Target, the IrrE N-terminal-like domain-containing protein of Corynebacterium aquilae: MAYSAGIRIIWHNGHARGYYDNERRVISLRNGMSDREARSTLAHELGHALHGDTPTPDPVLHARQERRANEFAARLLIDPAELAVAEAAYGADTFTLARELDVSPHLIDTFRATVRTR

Starting binder, a 69-residue miniprotein: SYFEALREARRILRRALGFSPEEEAAADFQEELERRERENPGWEPSEEDRQRRRELLRAKAEARKRARQ

Computed backbone of the complex, before any changes:
Amino acid sequence: MAYSAGIRIIWHNGHARGYYDNERRVISLRNGMSDREARSTLAHELGHALHGDTPTPDPVLHARQERRANEFAARLLIDPAELAVAEAAYGADTFTLARELDVSPHLIDTFRATVRTR
Amino acid sequence: SYFEALREARRILRRALGFSPEEEAAADFQEELERRERENPGWEPSEEDRQRRRELLRAKAEARKRARQ
């Protein structure tokens, strides 16, 4: 698959949790994140890599890029059966489910709104 | 294809961040079920397949709780 060829993972210090550089085909992740944060951040950046996203000043295009990246991350990280088991055991609270599935909370919301309801 | 992108992304995640044995087992079985669905239109998991998937997901959840302690 073309988007995965030559993608390098590097690590940085700084404020941003992660970024994708389409020109260099590099994903950078901030050092020191929890396992949950790192996994969710890498999944999000892989979503940008799938679509060849580059920075844009257009807020509509930027929002679309972020939405698509989050949808990919939710699809990648959230097993529908695992979420269903967690919902049955712990209820529908997004933060509880995010902790149980070890993903960022917004990906639970994304999964429910887009992946499950299609 | 989108599904090929997901498989490759999952592989990149494993290499960069690692999976526990329980995570690997659950991911491997899920990929096998996805392969069967793709190769056999109309195929559905048996009750045995569904039970095994639930057991693997429970083991994954238990391992995650132990790692948090």

The site had two parts. The binder's first helix lay against a largely hydrophobic patch formed by the target's Leu42, Leu46, Leu50, Phe72 and Leu76, with Arg75 alongside. Its third helix crossed a more acidic surface bearing the target's Asp79, Glu82, Glu100 and Asp102. All structures and outcomes here were computed, and none was checked by experiment.

In the first round, under p.Ala9Val + p.Leu57Phe + p.Arg68Glu, the predicted interface became far weaker. Binder Ala9 had nestled against the target's Leu46, Phe72 and Leu76, Leu57 had covered its Ala81 and Glu82, and Arg68 had paired with its Glu100. The variant could not be placed reliably, so crowding and charge repulsion remained only possible causes.

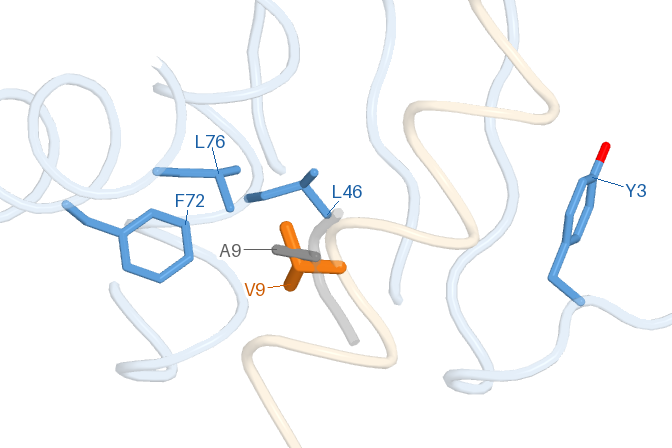
Binder p.Ala9Val near target Leu46, Phe72 and Leu76, with the old side chain gray, the new one orange and target residues blue. Throughout, dashed lines are the polar contacts of just the one model drawn; the text counts only contacts that most of the models share.

With p.Tyr2Phe + p.Lys65Arg, the binder's modelled hold was essentially unchanged. Phe2 still rested on the target's Phe72 and Arg75 but no longer reached Leu50. Arg65 kept the hydrogen bond to target Tyr90 and added a salt bridge to Glu100. These differences were either minor or offsetting, and the starting design stayed in place.

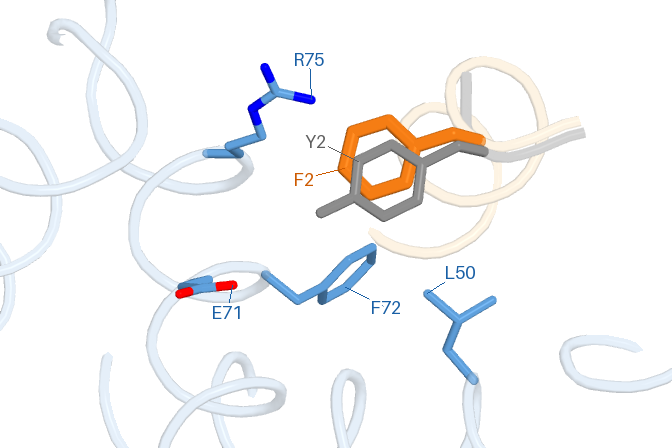
Binder p.Tyr2Phe beside target Leu50, Phe72 and Arg75.

By the model's reckoning, p.Leu6Val + p.Arg53Gln made a stronger binder, which became the best design so far. The smaller Val6 retained the target's Phe72, Arg75 and Leu76 as neighbours, while Gln53 gave up a salt bridge to target Asp79 but stayed on Ala81. Binder Ile12 left target Ile9, and the second helix gained contacts, Gln30 touching target Asp79 and Glu34 pairing with target Arg75. The binder may have settled differently, though neither swap could be credited alone.

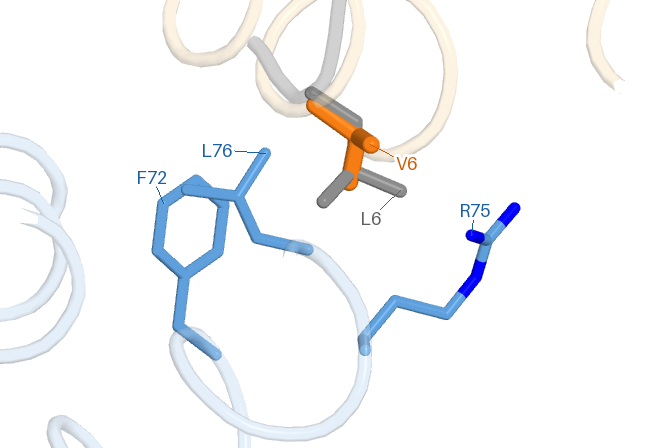
Binder p.Leu6Val among target Phe72, Arg75 and Leu76.

The swaps p.Glu34Ser + p.Leu57Lys were expected to lower affinity sharply. Ser34 lost the salt bridge to target Arg75. Lys57 formed one with target Asp79, but abandoned leucine's packing on Ala81 and Glu82, and binder Gln30 and Gln53 lost their contacts too. The new charge pair evidently did not make up for these losses.

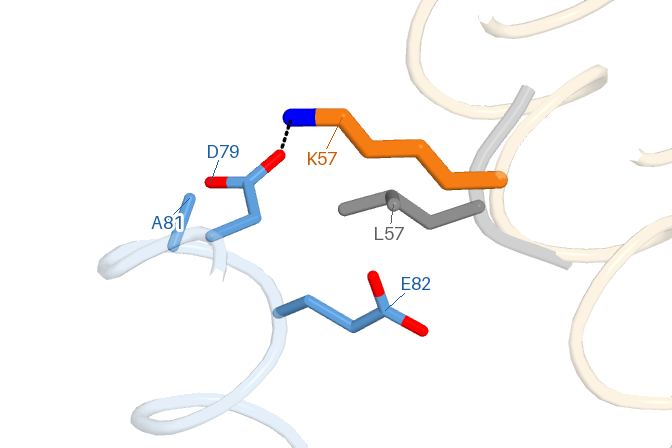
Binder p.Leu57Lys near target Asp79, Ala81 and Glu82.

The binder with p.Val6Trp + p.Lys60His was predicted to bind far less avidly than the best design so far, and no dependable arrangement emerged. Tryptophan may have been too bulky for the space by target Phe72, Arg75 and Leu76, where leucine and valine had both fitted. Histidine, short and mostly neutral, was also a poor substitute for a lysine paired with target Glu82.

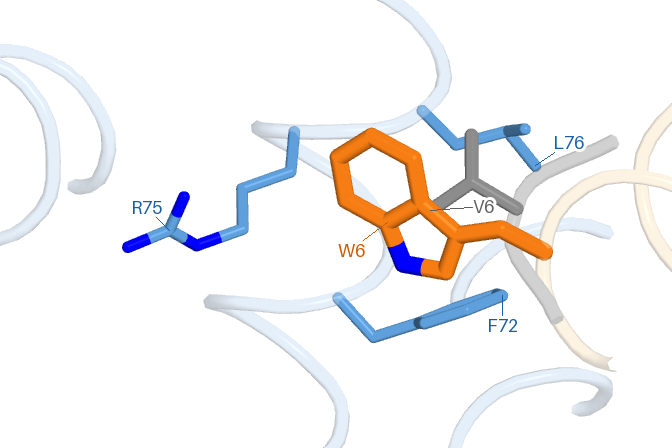
Binder p.Val6Trp against target Phe72, Arg75 and Leu76.

Once the binder acquired p.Leu13Trp + p.Arg64Ile, the computed complex was much less stable and its geometry uncertain. Leu13 had sat against the target's Arg39, Leu42 and Leu76, perhaps too snugly for an indole ring. Arg64 had formed a salt bridge with target Glu82 and a hydrogen bond to the backbone of Glu100, neither of which an isoleucine side chain can supply.

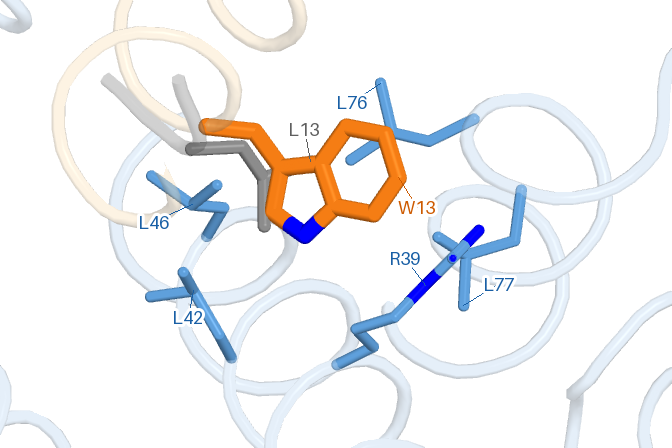
Binder p.Leu13Trp among target Arg39, Leu42, Leu46 and Leu76.

Under p.Ile12Arg + p.Glu34Arg, the modelled interface weakened greatly. Arg12 traded hydrophobic contact with target Leu46 for hydrogen bonds to the backbone of Ser4 and Ile7. Arg34 put a positive charge beside target Arg75, plausibly turning attraction into repulsion, and binder Glu23 lost its salt bridge to target Arg39.

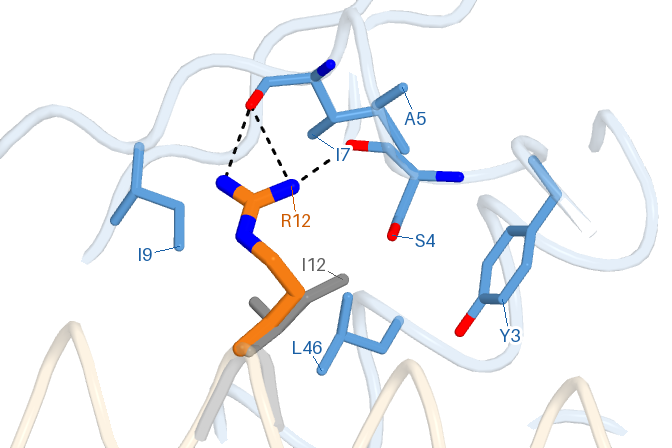
Binder p.Ile12Arg near target Ser4, Ile7 and Leu46.

With p.Phe19Leu + p.Arg52Leu + p.Ala59Arg, the predicted hold tightened, and all three swaps were carried forward. None of these positions, one in a loop and two in the third helix, touched the target steadily before or after. Elsewhere, binder Arg10 gained a hydrogen bond to the backbone of target Arg75, and Leu13 reached target Ala43 and Leu46, while binder Glu23 and Arg64 parted from target Arg39 and Leu101, respectively. Any benefit was presumably indirect.

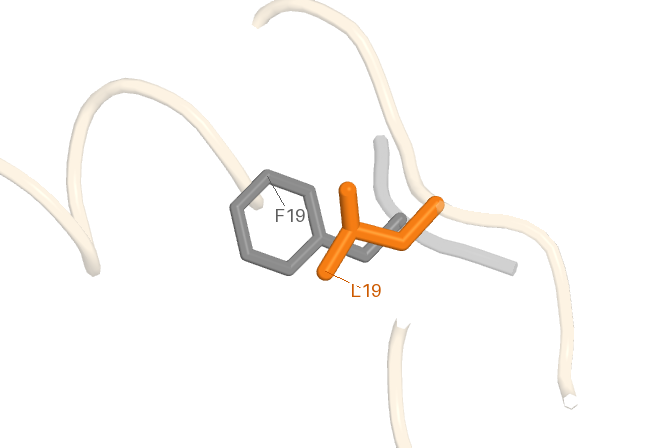
Binder p.Phe19Leu, with no target residue close enough to draw.

The model judged p.Arg10Ala + p.Leu57His a far weaker binder than the best design so far and found no trustworthy position for it. Alanine could not reproduce Arg10's hydrogen bonds to the backbone of target Arg75 and Leu76. Histidine put a polar ring where leucine had covered target Ala81 and Glu82. Either change could have been responsible.

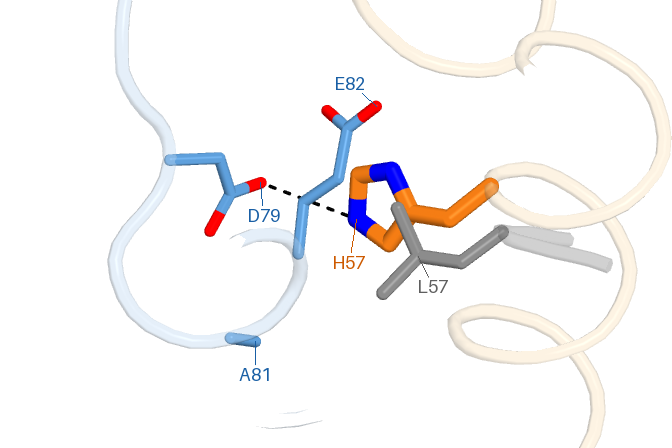
Binder p.Leu57His near target Asp79, Ala81 and Glu82.

In the next round, p.Phe3Tyr + p.Glu34Asp was expected to reduce affinity greatly. Phe3 had only grazed target Arg75, and Tyr3 made no lasting contact. Asp34 kept the negative charge yet lost the salt bridge to that arginine, suggesting that glutamate's extra methylene was needed to span the gap. Binder Leu13 also slipped off target Leu46.

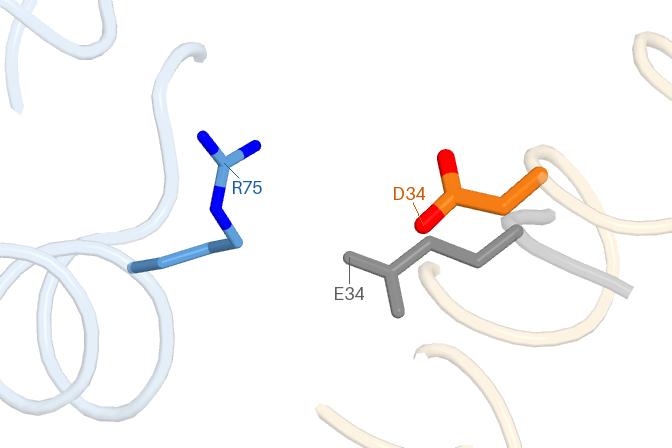
Binder p.Glu34Asp beside target Arg75.

The binder with p.Phe3Trp + p.Arg64Gln was predicted to bind less avidly than the best design so far. Trp3 found no steady partner. Gln64 merely brushed target Glu100 and Asp102, without arginine's salt bridge to Glu82 or its backbone hydrogen bond. Binder Glu34 also separated from target Arg75, so the cost may have been spread across the site.

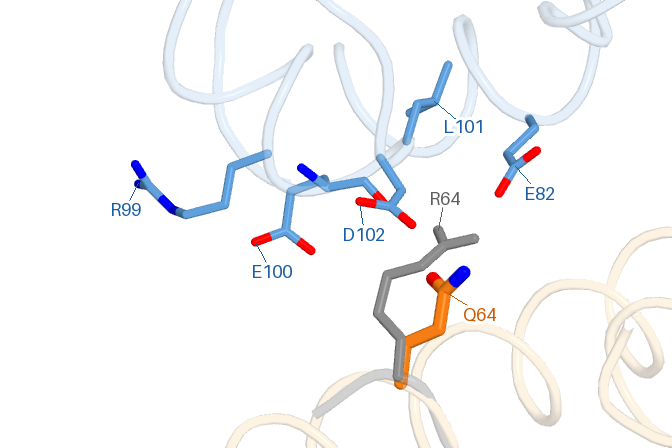
Binder p.Arg64Gln near target Glu82, Glu100 and Asp102.

After p.Leu17His + p.Arg64Asn, the complex was computed to be far less stable, with no reliable docking. Leu17 had packed against the target's Trp11, Ala38, Arg39 and Leu42, a setting likely to favor a nonpolar side chain. Asparagine, like the isoleucine and glutamine tried earlier, lacked Arg64's reach and charge.

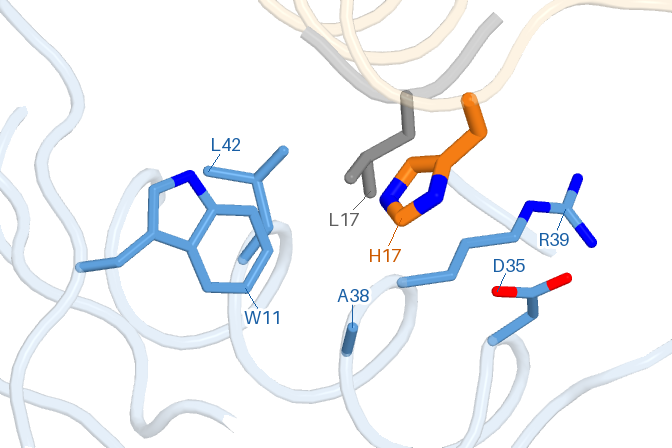
Binder p.Leu17His among target Trp11, Ala38, Arg39 and Leu42.

Under p.Arg38His + p.Arg68Gln, the predicted interface grew stronger, giving a new best design so far. Binder position 38 had no steady target contact in either form. Arg68 had hydrogen-bonded to the backbone of target Arg99, but also lay close to that residue's positive charge, and Gln68 let go entirely. Relief of repulsion may have helped, as may new packing of binder Glu8 and Ala9 on target Tyr3.

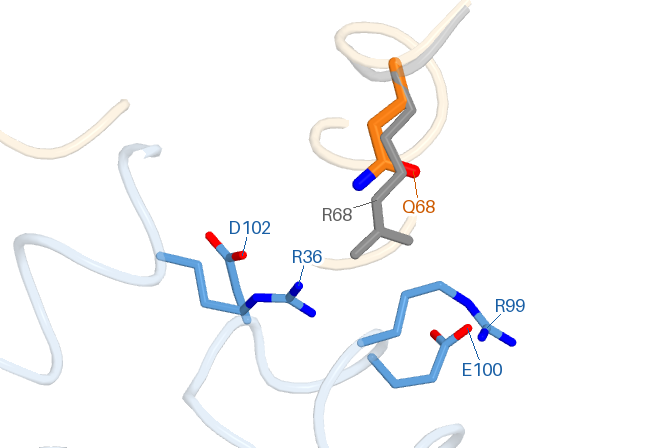
Binder p.Arg68Gln near target Arg99, Glu100 and Asp102.

With p.Tyr2Val + p.Gln53Asn, the modelled hold loosened greatly. Val2 lost the packing on target Leu50, Phe72 and Arg75, much of which phenylalanine had preserved, pointing to a need for a large ring. The shorter Asn53 hardly reached target Ala81, and the recent contacts with target Tyr3 disappeared.

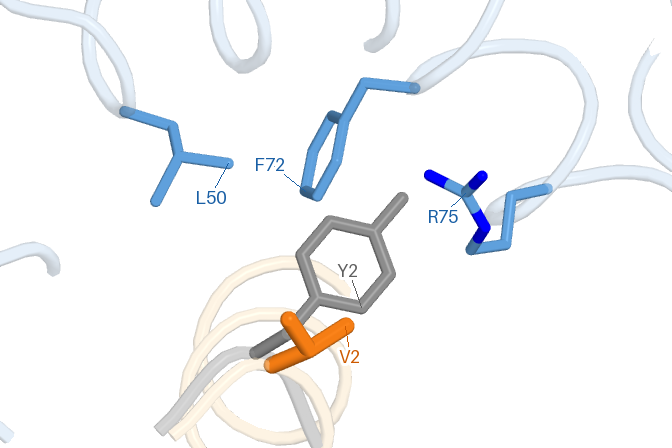
Binder p.Tyr2Val beside target Leu50, Phe72 and Arg75.

By the model's estimate, p.Arg10Ile + p.Lys60Leu made a much weaker binder than the best design so far, one that could not be positioned with confidence. The hydrophobic replacements could provide neither Arg10's hydrogen bonds to the target backbone nor Lys60's salt bridge to target Glu82. Arg10's polar contacts may have been worth its closeness to the like-charged target Arg75.

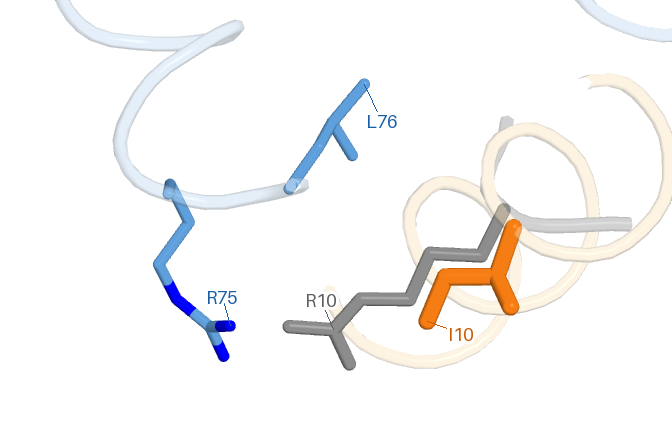
Binder p.Arg10Ile, laid onto the earlier design's pose, beside target Arg75 and Leu76.

The pair p.Glu34Arg + p.Lys65Pro was expected to cut affinity severely. This time Arg34 paired with target Asp79, replacing glutamate's bridge to Arg75. Pro65 lost the hydrogen bond to target Tyr90, which lysine and arginine had both made, and may have distorted the third helix. Binder Leu13 shifted from target Leu76 to Leu77.

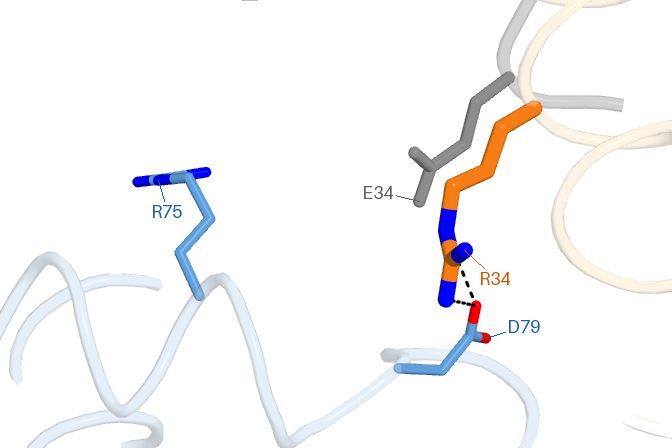
Binder p.Glu34Arg near target Arg75 and Asp79.

The binder with p.Glu8Asp + p.Leu13Ile was predicted to bind about as avidly as the best design so far, and was not adopted. Asp8 only skimmed target Tyr3, on which glutamate had packed. Ile13 kept the target's Leu42, Ala43 and Leu46 but lost Leu76, and binder Tyr2 left target Leu50. An aliphatic side chain of leucine's size seemed to be tolerated at position 13.

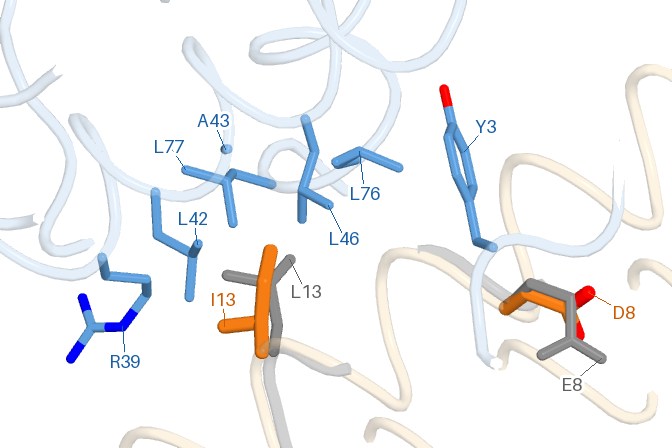
Binder p.Leu13Ile and p.Glu8Asp near target Tyr3, Leu42, Ala43, Leu46 and Leu76.

The best design overall carried p.Leu6Val + p.Phe19Leu + p.Arg38His + p.Arg52Leu + p.Arg53Gln + p.Ala59Arg + p.Arg68Gln. It was predicted to bind far more strongly than the starting design, through a confidently modelled interface.

Final binder: SYFEAVREARRILRRALGLSPEEEAAADFQEELERREHENPGWEPSEEDRQLQRELLRRKAEARKRAQQ

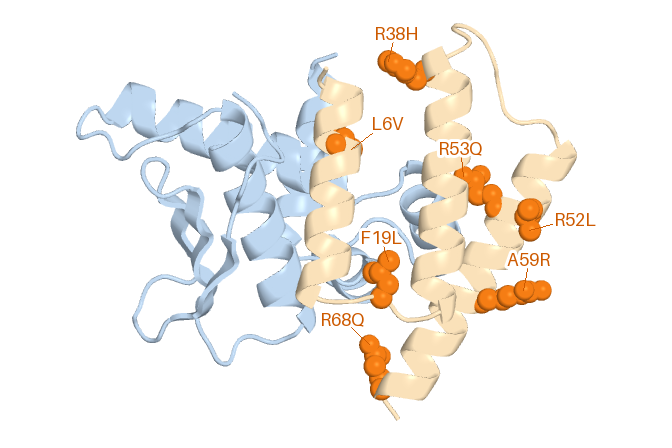
The final complex, with the target pale blue, the binder pale orange and side chains that differ from the start as orange spheres.

Because swaps always came in groups, the preferences at single positions remained inferences. On the target's hydrophobic patch, the predictions favored closely fitting nonpolar side chains from the binder's first helix: an aromatic ring at 2, valine at 6, alanine at 9, isoleucine at 12, leucine or isoleucine at 13, and leucine at 17. Around target Arg75, they favored binder Arg10 for backbone hydrogen bonds and Glu34 for a salt bridge.

From the third helix, they favored Gln53 and Leu57 over target Ala81, the long, positive Lys60 and Arg64 facing target Glu82, lysine or arginine at 65 for target Tyr90, and neutral glutamine at 68. They weighed against tryptophan at 6 or 13, polar or charged replacements at 12, 17 or 57, shortening or reversing the charge of Glu34, removing the positive charges at 10, 60 or 64, and proline at 65. A new salt bridge never came with a predicted gain when it displaced a swapped residue's established contacts.